Engineer: The target is a plasmid maintenance system killer protein from Bacteriovoracales, possibly one domain of it: MFKVVLTKKCSNNLVKQKKEGSLSDDDFILIRTWISEMSIFGPDYIESCGNWNDHELKGDRIGQRSSSFSSGGRIIYKVKNNKIEISVVKITAEHN

The starting nanobody, numbered sequentially along its chain, is: EVQLVESGGGLVQAGGSLRLSCVASGIEEDLVYMAWYRQPPGNERDWVATILAEITAYADSVKGRFTVSRDNAKNTLYLQMNSLEPEDTATYYCWDQYNMIWGQGTLVTVSS

This is the structural model for those sequences.
Amino acid sequence: MFKVVLTKKCSNNLVKQKKEGSLSDDDFILIRTWISEMSIFGPDYIESCGNWNDHELKGDRIGQRSSSFSSGGRIIYKVKNNKIEISVVKITAEHN
Amino acid sequence: EVQLVESGGGLVQAGGSLRLSCVASGIEEDLVYMAWYRQPPGNERDWVATILAEITAYADSVKGRFTVSRDNAKNTLYLQMNSLEPEDTATYYCWDQYNMIWGQGTLVTVSS
């Protein structure tokens, strides 16, 4: 089992995105689904699951990974032992 | 060791209100992601409400009647239940996503 934590900055940004209308109910469902799957199955499962399009990040974010929960939604996180730290939940209008 | 203890259940007439509490103890991390579930007699455990940071979500059957909230200073999760109906009769459970643990439950009975 894996323990998933959000940084204080990530939590504050999620609240801000909700207030601004950028975080939809569907986005919130998908984020919660990702947290549940990561908690139960771990990063190896998330990395191998094609639905999340999970990949390693480079450059300034070396040592971090990105999962996609929607066309514009990303979860940026670090893995340290059995602890998964979500650094950023990014929601954009772009399809990248 | 982390433990969750629910309280505030009881017998209430339809149309009434109750406030449930879930006190967390033995925690080493702030519990940012918590939820309420309920198990009606003879049925499966159903999701009721979630709080992640300050963001809330509710099952359709309770929207507008139930409010989840948290007091971080007291490590306590609340469920305010208004306009109670007999269909709300269940054992209510607190869930902590970080530790993946349940409380022992508190029984709510709504009489007509």
């Amino acid at each position: 089992m894996f323990k998933v934590v959000l940084t204080k900055k990530c939590s504050n940004n999620l609240v801000k995105q909700k207030k601004e209308g950028s975080l939809s109910d569907d986005d919130f469902i998908l984020i919660r689904t990702w947290i549940s799957e990561m908690s139960i199955f771990g990063p190896d499962y998330i990395e191998s699951c094609g639905n999340w399009n999970d990949h390693e990040l480079k450059g300034d974010r070396i040592g971090q990974r990105s999962s996609s929960f929607s066309s514009g939604g990303r979860i940026i996180y670090k893995v340290k032992n059995n602890k998964i730290e979500i650094s950023v939940v990014k929601i954009t209008a772009e399809h990248n | 060791e982390v433990q969750l203890v629910e309280s505030g259940g009881g017998l209430v007439q339809a149309g009434g209100s109750l406030r449930l509490s879930c006190v967390a103890s033995g925690i080493e991390e702030d519990l940012v992601y918590m939820a309420w579930y309920r198990q009606p007699p003879g049925n499966e455990r159903d999701w009721v409400a979630t709080i992640l940071a300050e963001i809330t979500a509710y099952a359709d059957s309770v929207k507008g009647r139930f409010t989840v909230s948290r007091d971080n200073a007291k490590n306590t999760l609340y469920l305010q239940m208004n306009s109670l109906e007999p269909e709300d009769t269940a054992t209510y459970y607190c869930w902590d996503q970080y530790n993946m643990i349940w409380g022992q439950g508190t029984l709510v009975t709504v009489s007509s």

All structures and outcomes here are computed rather than measured.

Is the E54R/Y98F variant a stronger binder?

Analyst: No, it's predicted to be far weaker. In the starting binder, E54 in CDR2 rests against the target's V15, and Y98 in CDR3 lies along target strand residues K3, V4 and V5. The swaps reverse a charge and remove a hydroxyl, but no reliable complex emerges to show which matters.

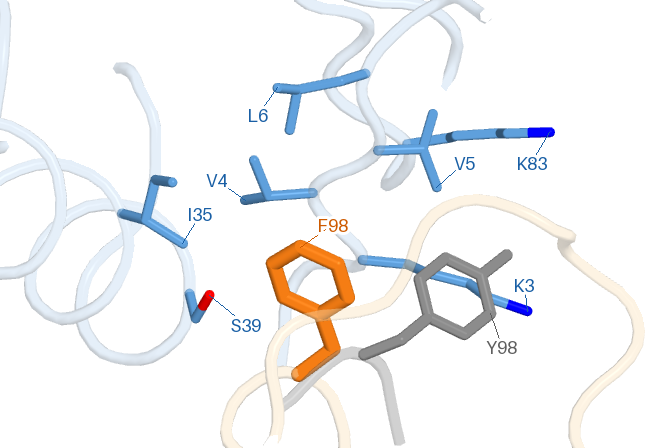
Y98F beside target K3, V4 and V5, with the old side chain gray, the new one orange and target residues blue. In every panel, a dashed line is a polar contact in that particular model; a bond that most other predictions lack is treated as absent in the text.

Engineer: If we swap in V32R/Y33F/Y98V, does the binder hold on any differently?

Analyst: Yes, it's expected to lose much of its hold. In CDR1, V32 grazes the target's S11, and Y33 leans on its R32 and I35. The variant has no dependable placement. Adding a long, charged arginine while trimming both tyrosines may spoil the fit.

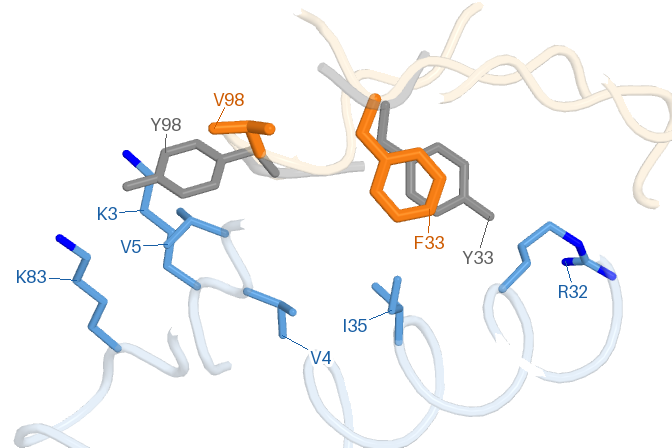
Y98V and Y33F with target K3, V4, V5, R32 and I35.

Engineer: Imagine a version differing from the parent sequence only by T50D/A53S. How would its affinity compare?

Analyst: Predicted affinity is lower. In CDR2, D50 keeps threonine's contact with target R32 and adds a salt bridge, while S53 hydrogen-bonds to target S11, which alanine only brushed. Binder V32 gains target L6, and L52 gains R32 and I35. However, L52 and A57 leave target F28, and I55 leaves V15. The new bonds may not repay that lost hydrophobic contact.

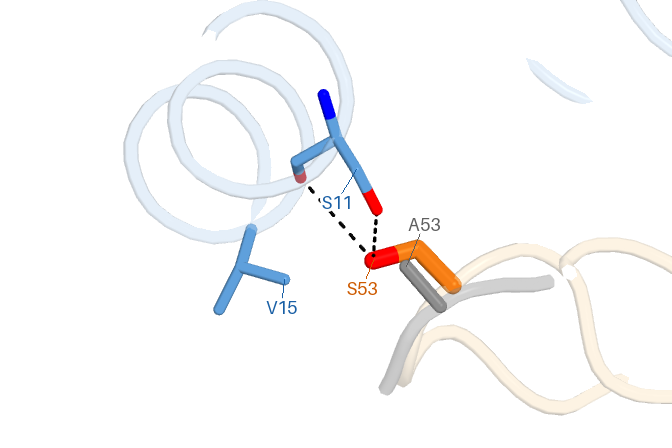
A53S next to target S11 and V15.

Engineer: Does V32S/L52Q/Y98T make a stronger binder?

Analyst: No, a much weaker one in the predictions, with no credible docking. The parent's L52 sits against target F28, and glutamine would bring a polar amide to that ring. The other swaps make V32 polar and remove Y98's ring, so nonpolar contact probably suffers in several places.

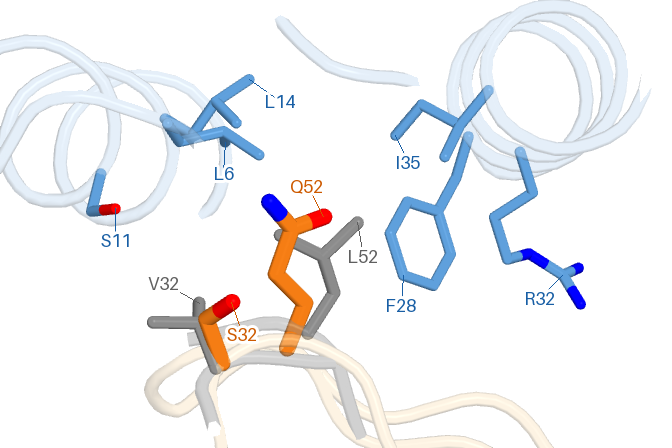
L52Q and V32S overlaid on the parent's pose, near target L6, S11, F28 and I35.

Engineer: With L52V/Y98V, does the grip change?

Analyst: Yes, the modelled grip is far poorer, and the binding position is uncertain. Both swaps are hydrophobic but smaller, one facing target F28 and the other K3 to V5. Valine may be unable to cover the strand as tyrosine does, though this pair doesn't separate the effects.

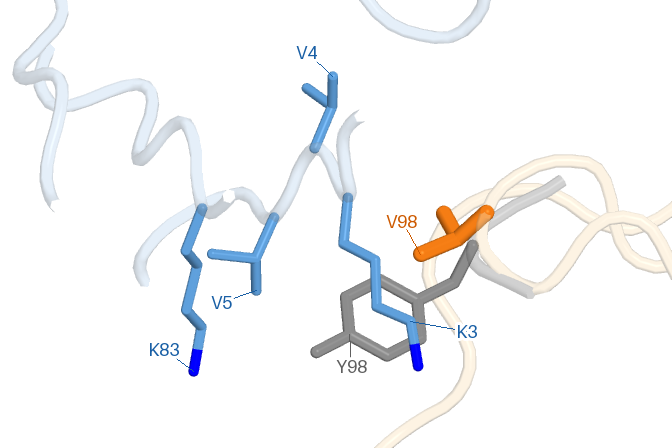
Y98V overlaid on the parent's pose, beside target K3, V4 and V5.

Engineer: Suppose the only differences are Y33R/I55L/Q97G. Where does affinity land?

Analyst: Far lower, by prediction, with no trustworthy complex. The parent's I55 nestles among target L14, V15, K18 and F28, and leucine branches differently. Glycine removes the CDR3 side chain that touches target I35 and hydrogen-bonds to S39. Arginine at 33 could also repel the target's R32.

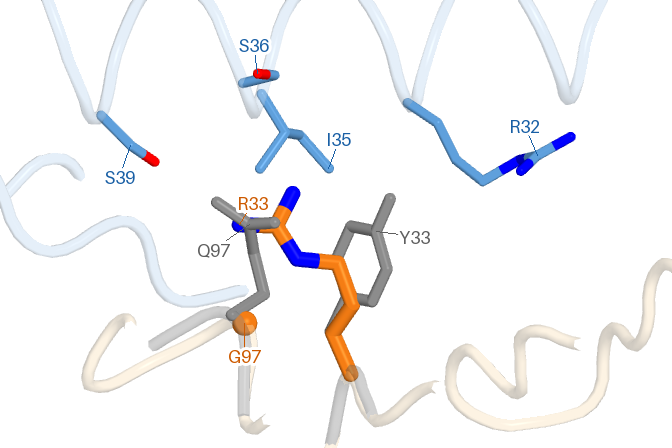
Y33R and Q97G overlaid on the parent's pose, with target R32, I35, S36 and S39.

Engineer: Is Y33F/T50A a stronger binder?

Analyst: No, it's computed to be far weaker and finds no convincing placement. Both original residues touch target R32, and both swaps remove a hydroxyl. Polar groups may be useful around that arginine, although neither swap is tested alone.

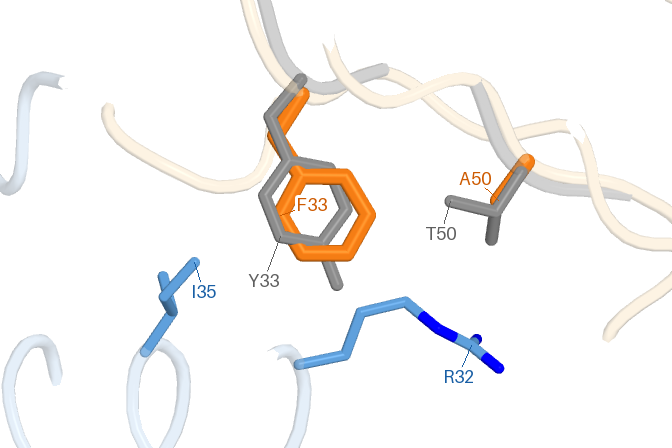
Y33F and T50A overlaid on the parent's pose, beside target R32 and I35.

Engineer: If we swap in I55V/A57I/N99G, is the hold any different?

Analyst: Yes, it's predicted to hold on better, and this becomes the parent sequence. V55 retains target L14, V15, K18 and F28. Where A57 reached only F28, isoleucine also meets D25 and I29, plausibly covering more of that helix. G99 gives up asparagine's hydrogen bond to target K3 and just skims I40.

The binder also shifts. Its V32 gains target L6 and I35, and Y33 hydrogen-bonds to S36, while L52 leaves F28, Y98 leaves K3 and M100 leaves S39. The credit belongs to the swaps as a set.

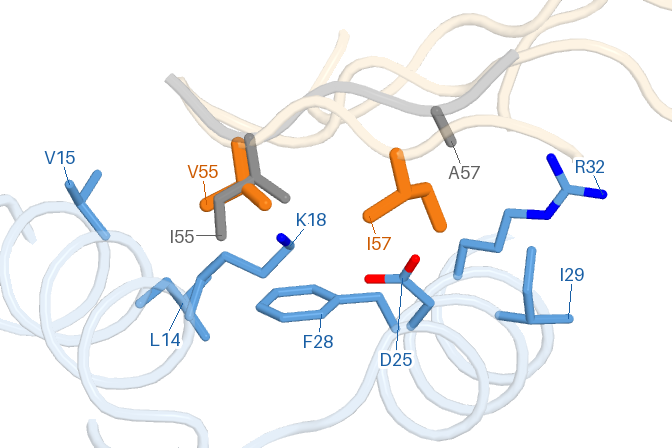
I55V and A57I against target L14, V15, K18, D25, F28 and I29.

Engineer: Imagine that parent with only L52V/T56A changed. How does affinity compare?

Analyst: Predicted affinity is higher, so both swaps carry forward. L52 has been lying against target R32 and I35, whereas V52 contacts F28, a suitable partner for a compact hydrophobic side chain. Position 56 in CDR2 only grazes target K18 either way. Binder Y33 loses I35 and trades its hydrogen bond to S36 for simple contact.

L52V also appears in the earlier, weaker L52V/Y98V variant. That casts suspicion on Y98V, although the parent differs too.

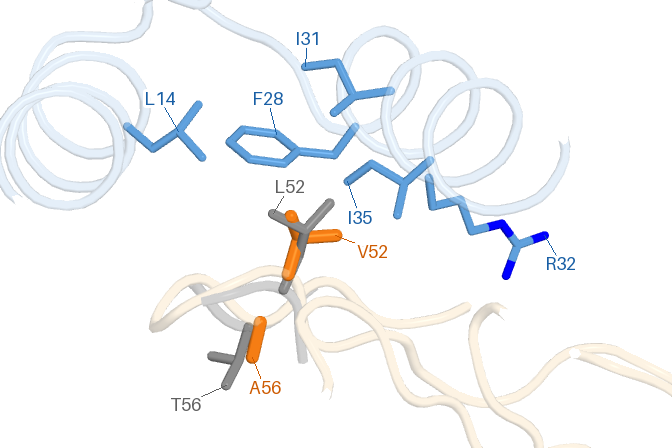
L52V and T56A with target F28, R32 and I35.

Engineer: Does V32I/E54I/I57V bind more strongly?

Analyst: No, far more weakly in the model, with no reliable arrangement. Binder V32 already touches target L6 and I35, so isoleucine might crowd them, while valine at 57 shortens the reach toward D25, F28 and I29. E54 only brushes V15, but replacing it removes a charge. The contacts don't identify the cause.

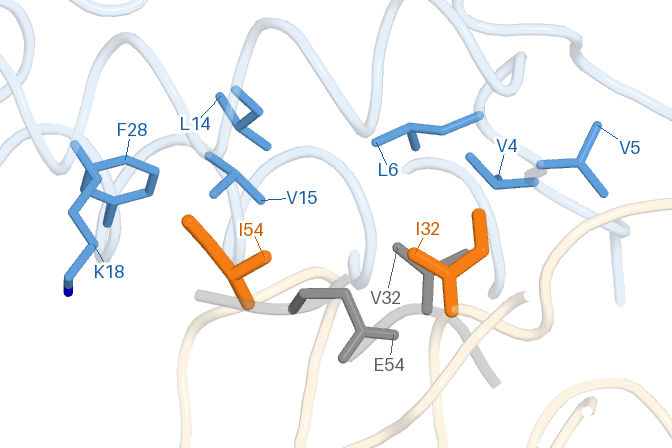
V32I and E54I near target L6, L14 and V15.

Engineer: Does swapping in T50E/Y98I alter the hold?

Analyst: Yes, the predicted hold drops sharply. T50 touches and hydrogen-bonds to target R32, and E50 replaces that bond with a salt bridge. Y98 now contacts target M1 and S39 and hydrogen-bonds to the F2 backbone, but isoleucine keeps only M1. Binder V52 gains R32, while Y33 loses S36 and framework W47 loses I29. As with T50D, the salt bridge seems insufficient to offset losses elsewhere.

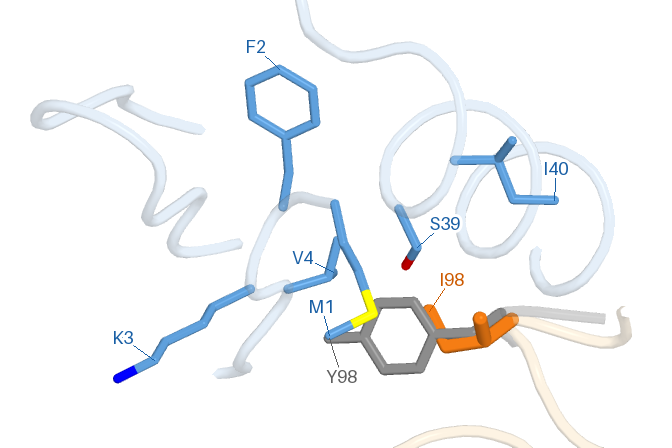
Y98I beside target M1, F2 and S39.

Engineer: Picture the parent with just V32D/I57D. What happens to affinity?

Analyst: It's expected to be much lower, and the docking is unresolved. Both swaps put charge into largely hydrophobic contacts: position 32 against target L6 and I35, and position 57 against F28 and I29. Burying carboxylates is costly, and the target's D25 may also repel D57.

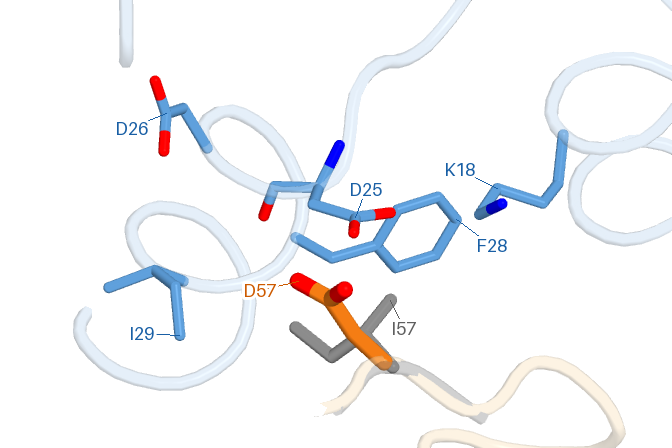
I57D overlaid on the parent's pose, near target D25, F28 and I29.

Engineer: Is E29D/E54M/G99F a stronger binder?

Analyst: No, it's predicted to be far weaker, without a dependable complex. E29 in CDR1, originally salt-bridged to target K83, now lies against K3, and aspartate has less reach. Methionine removes the charge near target V15. Phenylalanine near I40 adds bulk and may restrict a loop shape that glycine permits.

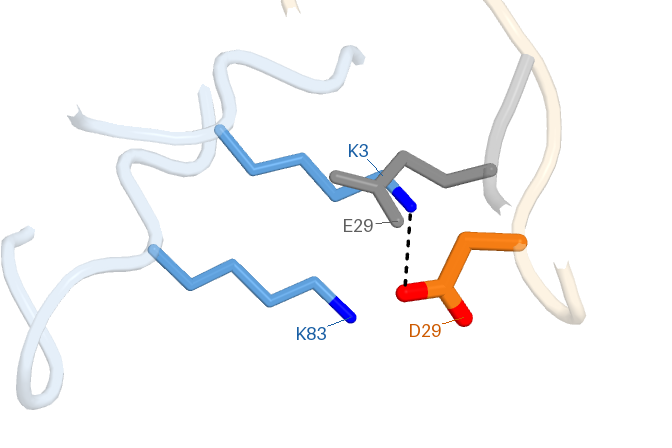
E29D with target K3 and K83.

Engineer: With Y33W/Q97S/Y98D, does it hold on differently?

Analyst: Yes, the computed hold is far worse, with no clear placement. Q97 touches target I35 and S39, hydrogen-bonds to S39 and makes a backbone hydrogen bond with S36. Serine is probably too short to cover the same surface. Aspartate removes Y98's ring from target M1 and S39, and tryptophan may crowd R32 and S36.

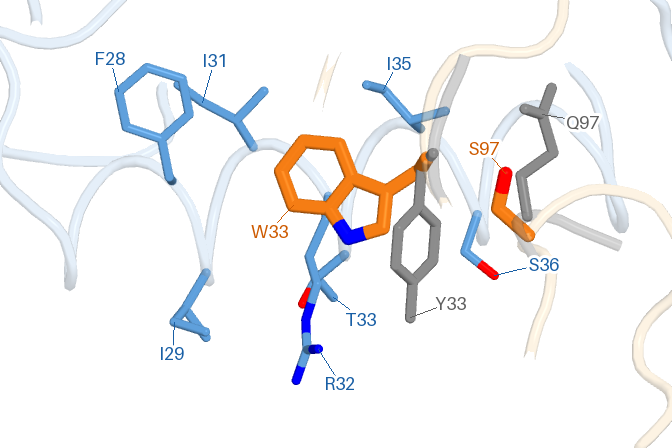
Q97S and Y33W overlaid on the parent's pose, with target R32, I35 and S36.

Engineer: If only I57Q/G99N differs from the parent, how does affinity compare?

Analyst: Predicted affinity is far lower, and no credible complex forms. Glutamine brings a polar end toward target F28 and I29. Asparagine restores the starting residue at 99, near target I40, but may not suit the shifted binder. Either could contribute.

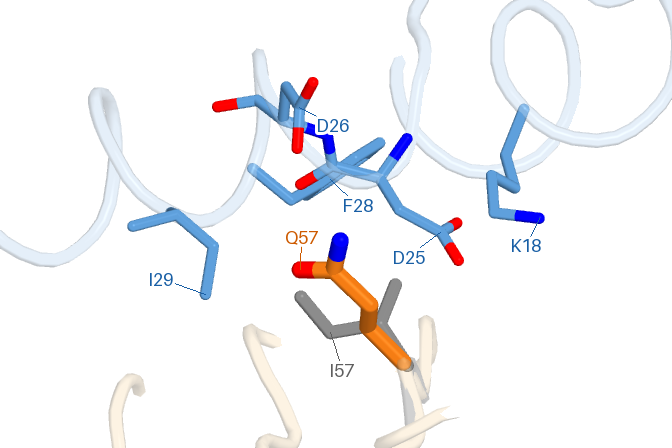
I57Q overlaid on the parent's pose, beside target D25, F28 and I29.

Engineer: Does A35Y/V55N give a stronger binder?

Analyst: No, a far weaker one by prediction, with its position undetermined. A35 in CDR1 lies just within reach of target R32, where tyrosine might not fit. Asparagine replaces the hydrophobic V55 among target L14, V15, K18 and F28, where its amide may lack bonding partners.

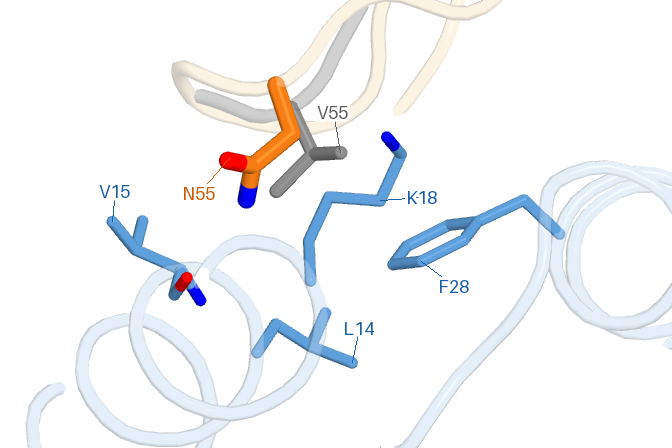
V55N overlaid on the parent's pose, among target L14, V15, K18 and F28.

Engineer: Which design comes out best overall?

Analyst: The one carrying L52V/I55V/T56A/A57I/N99G, predicted to bind better than the start through a confidently modelled interface: EVQLVESGGGLVQAGGSLRLSCVASGIEEDLVYMAWYRQPPGNERDWVATIVAEVAIYADSVKGRFTVSRDNAKNTLYLQMNSLEPEDTATYYCWDQYGMIWGQGTLVTVSS

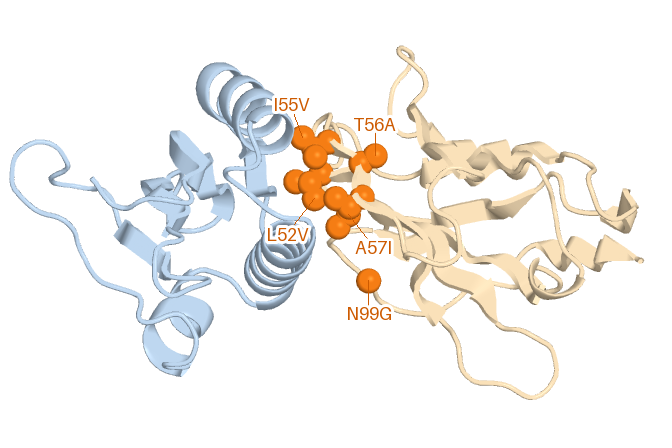
The whole final complex, target pale blue and binder pale orange, with side chains that differ from the start as orange spheres.

Engineer: What does this target want from a binder?

Analyst: The predictions favor hydrophobic side chains against its helices. Binder V52, V55 and I57 gather around target F28, with V55 extending to L14, V15 and K18, and I57 to D25 and I29. Binder V32 covers L6 and I35.

Polar contacts complete the site. Target R32 takes hydrogen bonds from T50 and framework Y37, with Y33 alongside, and target D25 forms a salt bridge with framework K63. In CDR3, the predictions favor keeping Q97's long amide side chain against I35 and S39, Y98's ring at the target's N-terminus, and a small glycine at 99.

They argue against polar or charged residues at binder positions 32, 52, 55 and 57, acids at 50, and replacing Y33, E54 or Y98. Every variant combines swaps, so these preferences remain inferences for any single position.